# Shaping a nanobody against an Enterococcaceae cytoplasmic protein

The target is a cytoplasmic protein from Enterococcaceae, or possibly one domain of it.

Target sequence: MEKIYADAHKYSIYNKELLKNSGLCGCFYCGAIFNYERIQSWIDGEPDQTALCPSCGIDSVIPQGSQYTLSDEFLRKMNEVWFLN

Starting nanobody, numbered sequentially rather than by an antibody scheme: EVQLVESGGGLVQAGGSLRLSCAASGFTSNKNKMYWYRQAPGKQRVVVASIDHLGFTVYSNSVKGRFTISRDNAKNTVYLQMNSLKPEDTAVYYCARADIVDGKPVIHWGQGTQVTVSS

Co-folded model of the target and the binder:
């Protein structure tokens, strides 16, 4: 697994502050791209809350990162790495 | 076709324990996220815990420290060990699995199992 996809996955949990600071969010399960403000549901946890995707409802939401562009292509690659054999 | 079968629900007194099981079959990939959701009477269905295929877990604060999600990949089964149960834990508990079918995201749901915690 390439390092960039493993690192991006780490941002998918306990990520409320990361997502708020990013503004732009994407779900690598369903491919939706949306603003932080669309997120309505969270898993309350320690050390932080974890977002549930407003489109599909699962905890696969990541922010824009400095090492990648949050795009349809990036989300498709993440989906392949994390959900496909 | 993916099928999820929950078991282990029942009636228990506050402070007691239950272990839920969810046996999965019919999937084409072992890369997935598994979930326990619950739905209390008159409430929305909410995530209790999740576990991915590498064993990374997330818990809601309402259950952290009391519930443990785990998986046995050899048996294709996910578990929820529920300790120190409270009346507030009374709900139908659902197993869910986030799959990709024909290139598209598909969430498969079990039928649910009732957990009732009496005071």
């Amino acid at each position: 697994m390439e390092k960039i996809y493993a690192d991006a996955h780490k941002y998918s949990i306990y990520n409320k502050e990361l997502l708020k600071n990013s503004g732009l969010c994407g779900c690598f399960y369903c491919g939706a791209i949306f603003n932080y403000e669309r997120i309505q549901s969270w898993i309350d946890g320690e050390p932080d809350q974890t977002a549930l995707c407003p489109s599909c409802g699962i905890d696969s939401v990541i922010p824009q990162g400095s090492q990648y562009t949050l795009s349809d292509e990036f989300l498709r690659k993440m989906n392949e790495v994390w959900f496909l054999n | 076709e993916v099928q999820l079968v929950e078991s282990g629900g029942g009636l228990v007194q506050a402070g007691g324990s239950l272990r839920l099981s969810c046996a999965a079959s019919g999937f084409t990939s072992n890369k997935n996220k598994m979930y326990w959701y619950r739905q209390a009477p008159g409430k929305q269905r909410v995530v209790v815990a999740s576990i991915d295929h590498l064993g990374f877990t997330v818990y809601s604060n309402s259950v952290k420290g009391r519930f443990t999600i785990s998986r046995d990949n050899a048996k294709n089964t996910v578990y929820l060990q529920m300790n120190s149960l409270k009346p507030e834990d009374t709900a139908v508990y659902y197993c869910a699995r986030a799959d990709i079918v024909d290139g598209k995201p598909v969430i498969h749901w079990g039928q649910g199992t009732q957990v009732t915690v009496s005071s």

All structures and binding changes here are computed predictions, with no measurement to confirm them.

## Contacts across the CDRs

The first variant combines K33I, L54W, P105K and I107L. In the starting design, our initial reference, CDR1's K33 forms a salt bridge with target D59 and CDR2's L54 rests on target W82. In CDR3, P105 lies against target Y29 and C30, and I107 against target Y29 and I58. The predicted consequence for complex formation is a large loss. No reliable pose emerges, and although removing the salt bridge is a plausible cost, the four mutations cannot be separated.

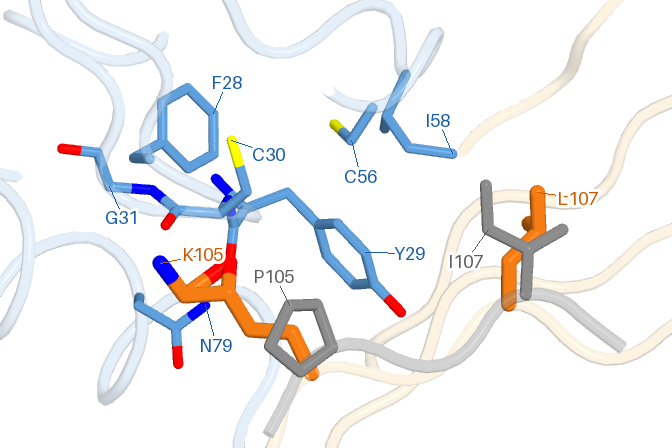
P105K and I107L near target Y29, C30 and I58, with old side chains gray, new ones orange and target residues blue. Each close-up shows one of several predicted models, with close polar atoms joined by dashes; the discussion ignores those that don't recur across predictions.

Next come K31M and V58M. K31 in CDR1 hydrogen-bonds to the backbone of target V81 and L84 and lies along target W82, F83 and L84, while V58 in CDR2 touches target I13, I43 and T50. Relative to the reference, the pair is predicted to disfavor complex formation. The binder's placement is too uncertain to show why.

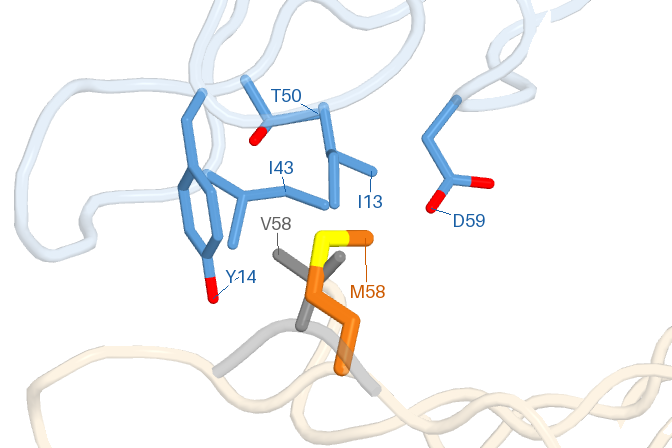
V58M beside target I13, I43 and T50.

## CDR1 and the target's C-terminal end

If the binder takes on K31M alone, replacing the lysine that reaches the target backbone, its engagement is expected to be impaired. M31 makes no lasting contact, and binder S29 loses its hydrogen bond to target N85. Methionine has a similar reach but no amino group, so the missing hydrogen bonds probably matter.

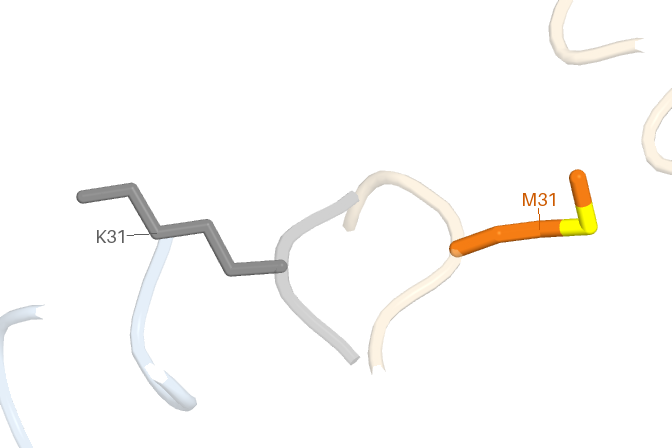
K31M, with the old binder laid onto the new pose and no target residue near enough to draw.

K31V puts a short, branched side chain in place of the same lysine. What this does to predicted binding is reduce it sharply. There is no dependable pose, but valine has neither the length nor the donor group to replace lysine's bonds.

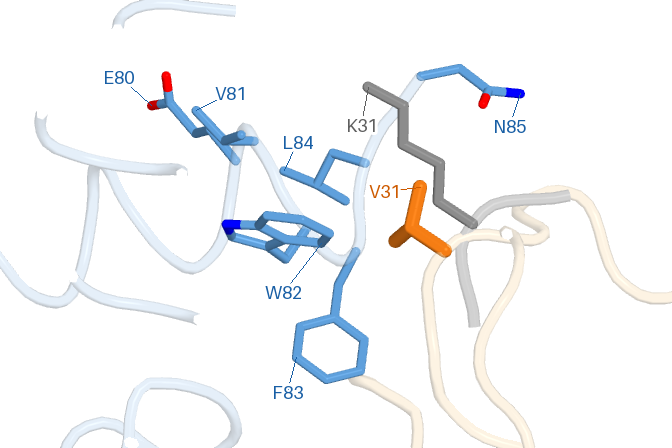
K31V laid onto the earlier design's pose, beside target residues E80 to N85.

S29V with K31L changes both that lysine and the serine bonded to target N85. The pair deserves a look because it greatly impairs modelled binding. The complex is poorly defined; presumably hydrophobic side chains cannot stand in for these polar contacts.

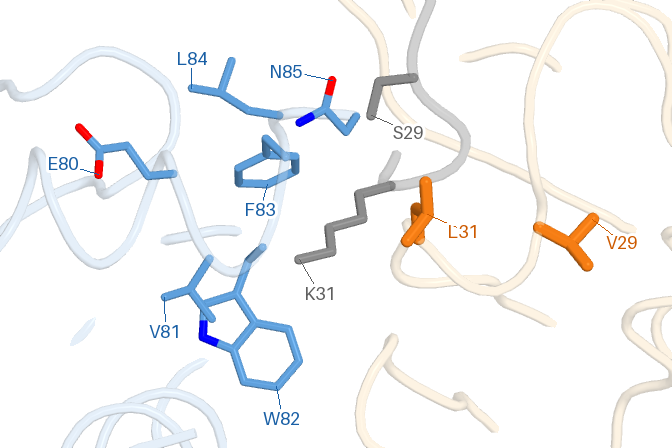
S29V and K31L alongside target residues E80 to N85.

N32W enlarges a CDR1 residue that only grazes target W82 and F83. The computed result is a large loss in complex formation. No convincing pose is found, so I can only suggest that the indole crowds the interface or distorts the loop.

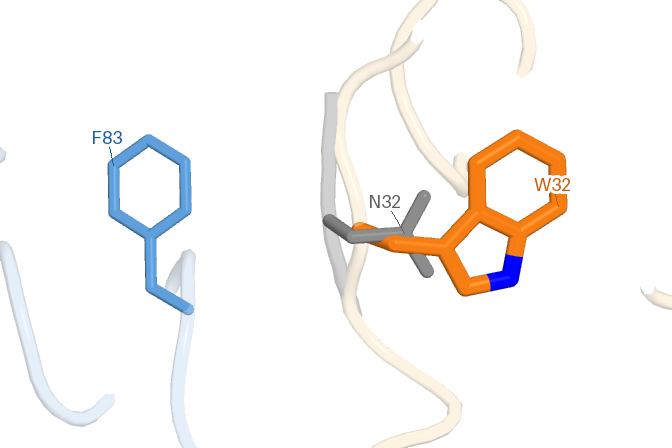
N32W next to target F83.

## Around target Y29, D59 and H9

A98I alters a CDR3 alanine that sits against target Y29. Compared with the reference, it seems in the predictions to disfavor the complex strongly. The binder finds no well-defined position, perhaps because there is little room for a branched side chain.

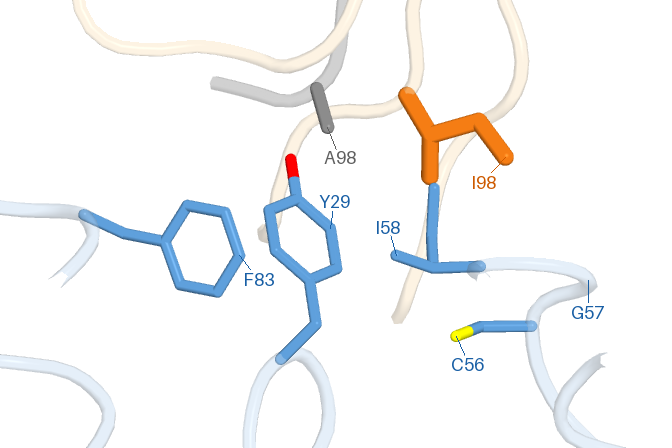
A98I among target Y29, I58 and F83.

S50R replaces a CDR2 serine that hydrogen-bonds to target D59. With this mutation, engagement is predicted to be enhanced, and the variant becomes the reference. R50 lies against target D59 and forms a salt bridge with it, while binder K33 gains a hydrogen bond to target S60. Pairing charges with the carboxylate probably outweighs the loss of binder D52's hydrogen bond to target H9.

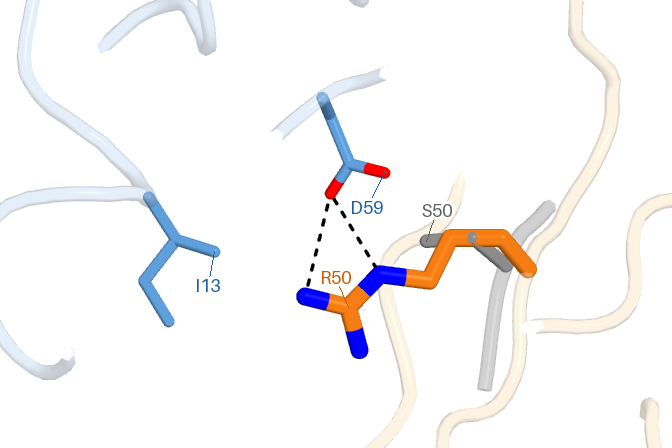
S50R with target I13 and D59.

D52T changes that CDR2 aspartate, which now merely brushes target H9. Its effect on predicted binding is an improvement, so it joins S50R in the reference. T52 is just as marginal a contact, though binder S29 gains a bond to the backbone of target N85 and binder F56 meets target W82. The local contacts do not explain the gain; shedding an unpaired charge may help.

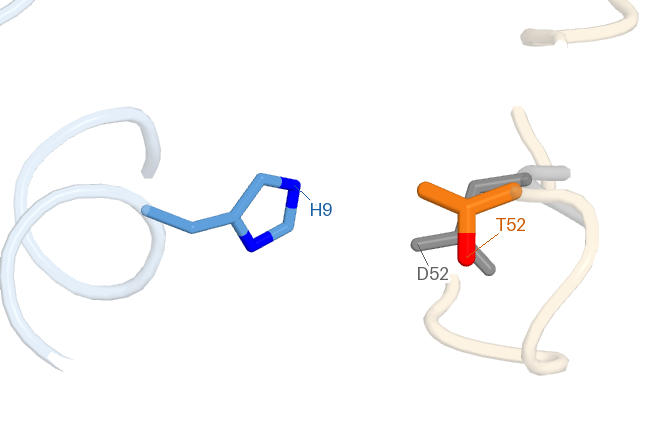
D52T near target H9.

## CDR1 and CDR3 around target F83

The next variant carries N30S, K31I, R50S and I100S. The backbone of N30 bonds to target N85, K31 holds the backbone of target V81 and L84, R50 pairs with target D59, and CDR3's I100 touches target Y29 and L84. The set is instructive because it severely impairs predicted binding. S100 hydrogen-bonds to target N79 and pairs its backbone with that of target F83 and N85. However, S30 has no stable contact, I31 offers only packing, and R50's salt bridge is gone. Those losses plausibly outweigh the new bonds.

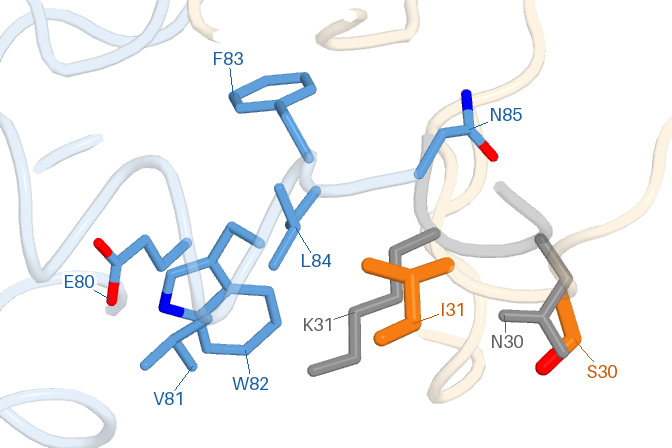
N30S and K31I by target residues E80 to N85.

K31I and I100S are then tried by themselves, replacing the same backbone-binding lysine and packing isoleucine while keeping N30 and R50. The predicted consequence is again a large loss, this time without a trustworthy pose. Keeping R50 does not rescue the pair, possibly because nothing replaces K31's hydrogen bonds.

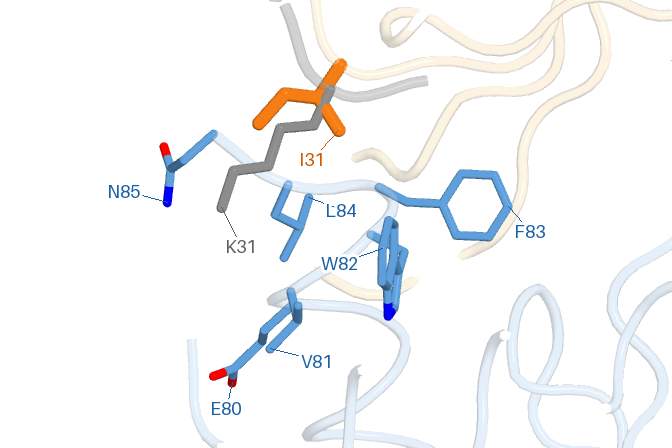
K31I facing target residues E80 to N85.

A98M lengthens the alanine that now touches both Y29 and I58 of the target. Against the reference, it is predicted to disfavor complex formation heavily. The pose is unresolved, but with flexible methionine faring like isoleucine, size looks a likelier problem than branching.

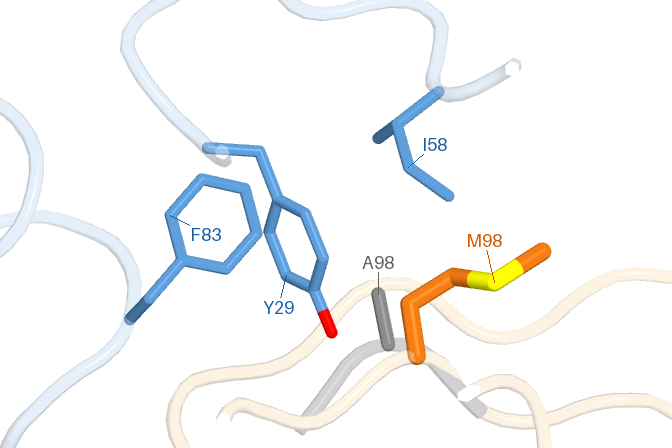
A98M amid target Y29, I58 and F83.

K33Q comes together with V106E. K33 makes its salt bridge to target D59, bonds to target S60 and touches target F83, while V106 in CDR3 bonds through its backbone to target Y29. If the binder adopts both, its engagement is expected to be enhanced, and both enter the reference. Q33 still hydrogen-bonds to target D59 and touches target F83, and E106 keeps the backbone bond. R50 may make a second positive charge at target D59 unnecessary, but the contacts do not explain the gain or assign it to either mutation.

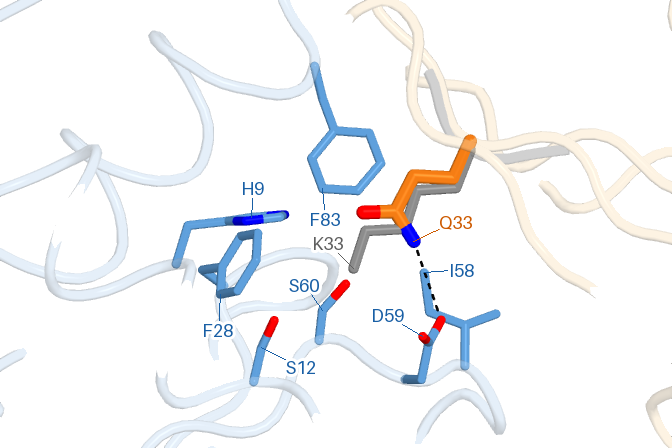
K33Q with target D59, S60 and F83.

## The loops facing target W82 and Y29

Another variant combines K31I, H53R, I100S and I107F. K31 still bonds to the backbone of target V81 and L84, and CDR2's H53 rests on target W82. I100 touches target Y29 and L84, and I107 target Y29 and I58. What the set does to modelled binding is improve it, and all four mutations are carried forward.

I31 makes no persistent contact, but R53 now hydrogen-bonds to the backbone of target V81, W82 and L84 and lies against target W82 and F83. S100 again bonds to target N79, F83 and N85, while F107 keeps its predecessor's packing and adds a backbone bond to target Y29. My inference is that R53 takes over K31's job from another loop, which would explain why losing the lysine is tolerated here, though F107 may also contribute.

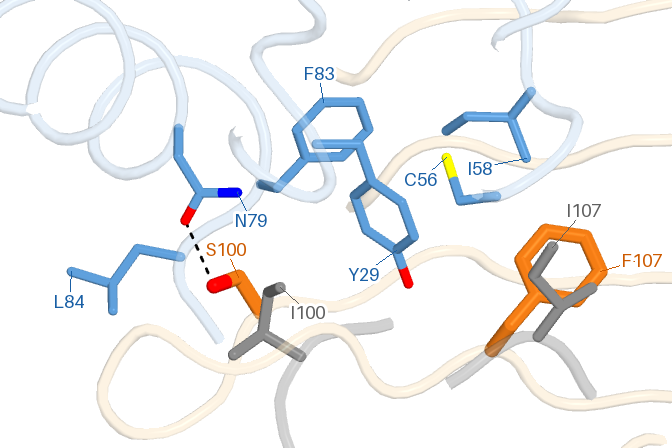
I100S and I107F with target Y29, I58, N79 and F83.

R53N shortens the arginine that spans the backbone of target V81, W82 and L84. It merits attention because it greatly weakens predicted binding. N53 still bonds to target V81 and W82 but misses target F83 and L84, and binder T28, S29 and N32 lose contacts with the target's tail. Arginine's length and charge probably help hold this whole segment in place.

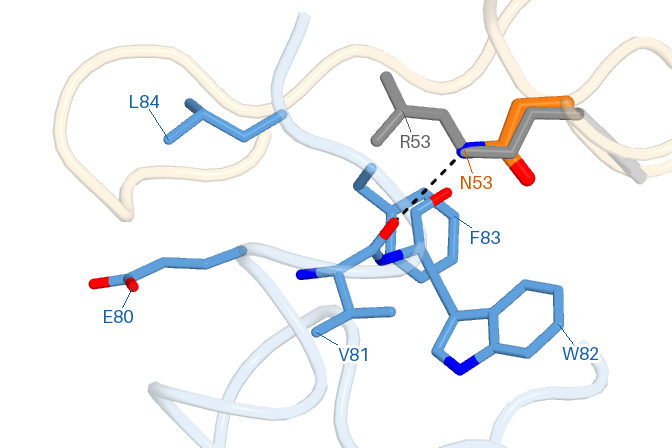
R53N beside target residues E80 to L84.

Y35K, F56I, A98F and V101S span all three CDRs. Y35 hydrogen-bonds to target D59, F56 leans on target W82, A98 touches target Y29 and F83, and V101 hardly reaches target N85. The computed outcome for complex formation is a large loss, with no credible pose. Bulk at binder position 98 is again a suspect, but the other mutations could be as costly.

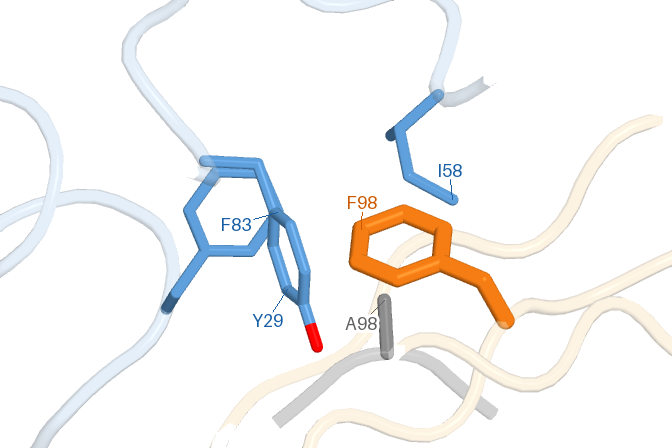
A98F near target Y29, I58 and F83.

R97T and P105Y both fall in CDR3, where R97 skims target N85 and P105 sits against target Y29 and C30. Relative to the reference, they are predicted to disfavor the complex strongly. No pose is firm enough to interpret, though losing the proline might change the loop's shape.

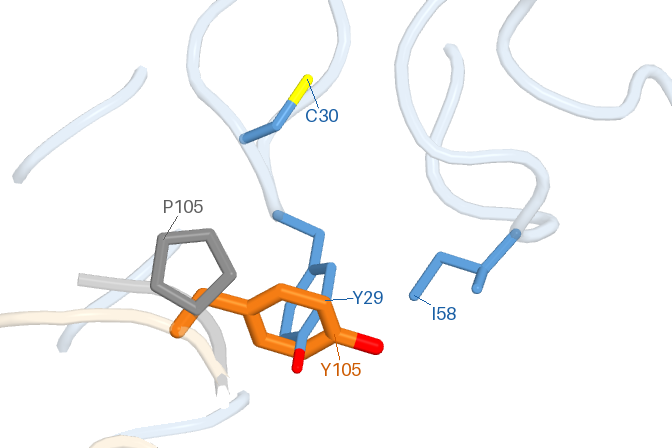
P105Y laid onto the earlier design's pose, by target Y29, C30 and I58.

## The whole interface

The best design carries K31I, K33Q, S50R, D52T, H53R, I100S, V106E and I107F. It is predicted to bind far better than the start, with a confidently modelled interface.

Final sequence: EVQLVESGGGLVQAGGSLRLSCAASGFTSNINQMYWYRQAPGKQRVVVARITRLGFTVYSNSVKGRFTISRDNAKNTVYLQMNSLKPEDTAVYYCARADSVDGKPEFHWGQGTQVTVSS

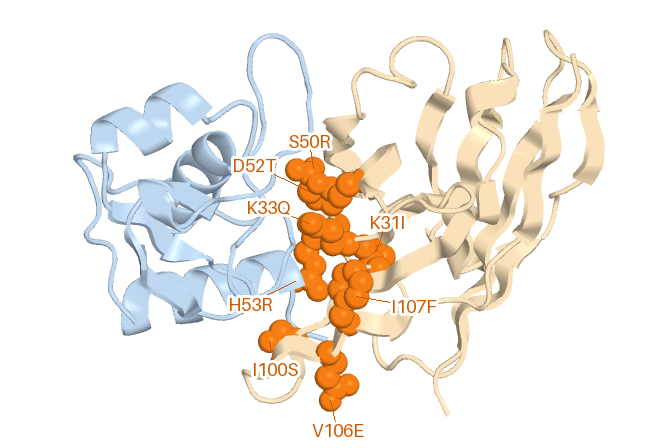
The final complex, with the target pale blue, the binder pale orange and side chains that differ from the start as orange spheres.

The predictions favor a long, positively charged hydrogen-bond donor against the backbone of target V81 to L84, supplied first by binder K31 and finally by R53. At target D59 they favor arginine at binder position 50, with Y35 bonding alongside, and nearby they prefer threonine to aspartate at binder position 52. Serine at binder position 100 accompanies backbone pairing with the target's tail, but is favored only in combination, as are Q33, E106 and F107.

Hydrophobic packing surrounds these polar contacts: binder L54 and F56 on target W82, binder V47 and V58 on target I43, and binder A98, P105 and F107 on target Y29. The predictions argue against enlarging binder A98, putting tryptophan at binder position 32, shortening R53 to asparagine, or making binder position 31 hydrophobic unless another donor takes over its bonds.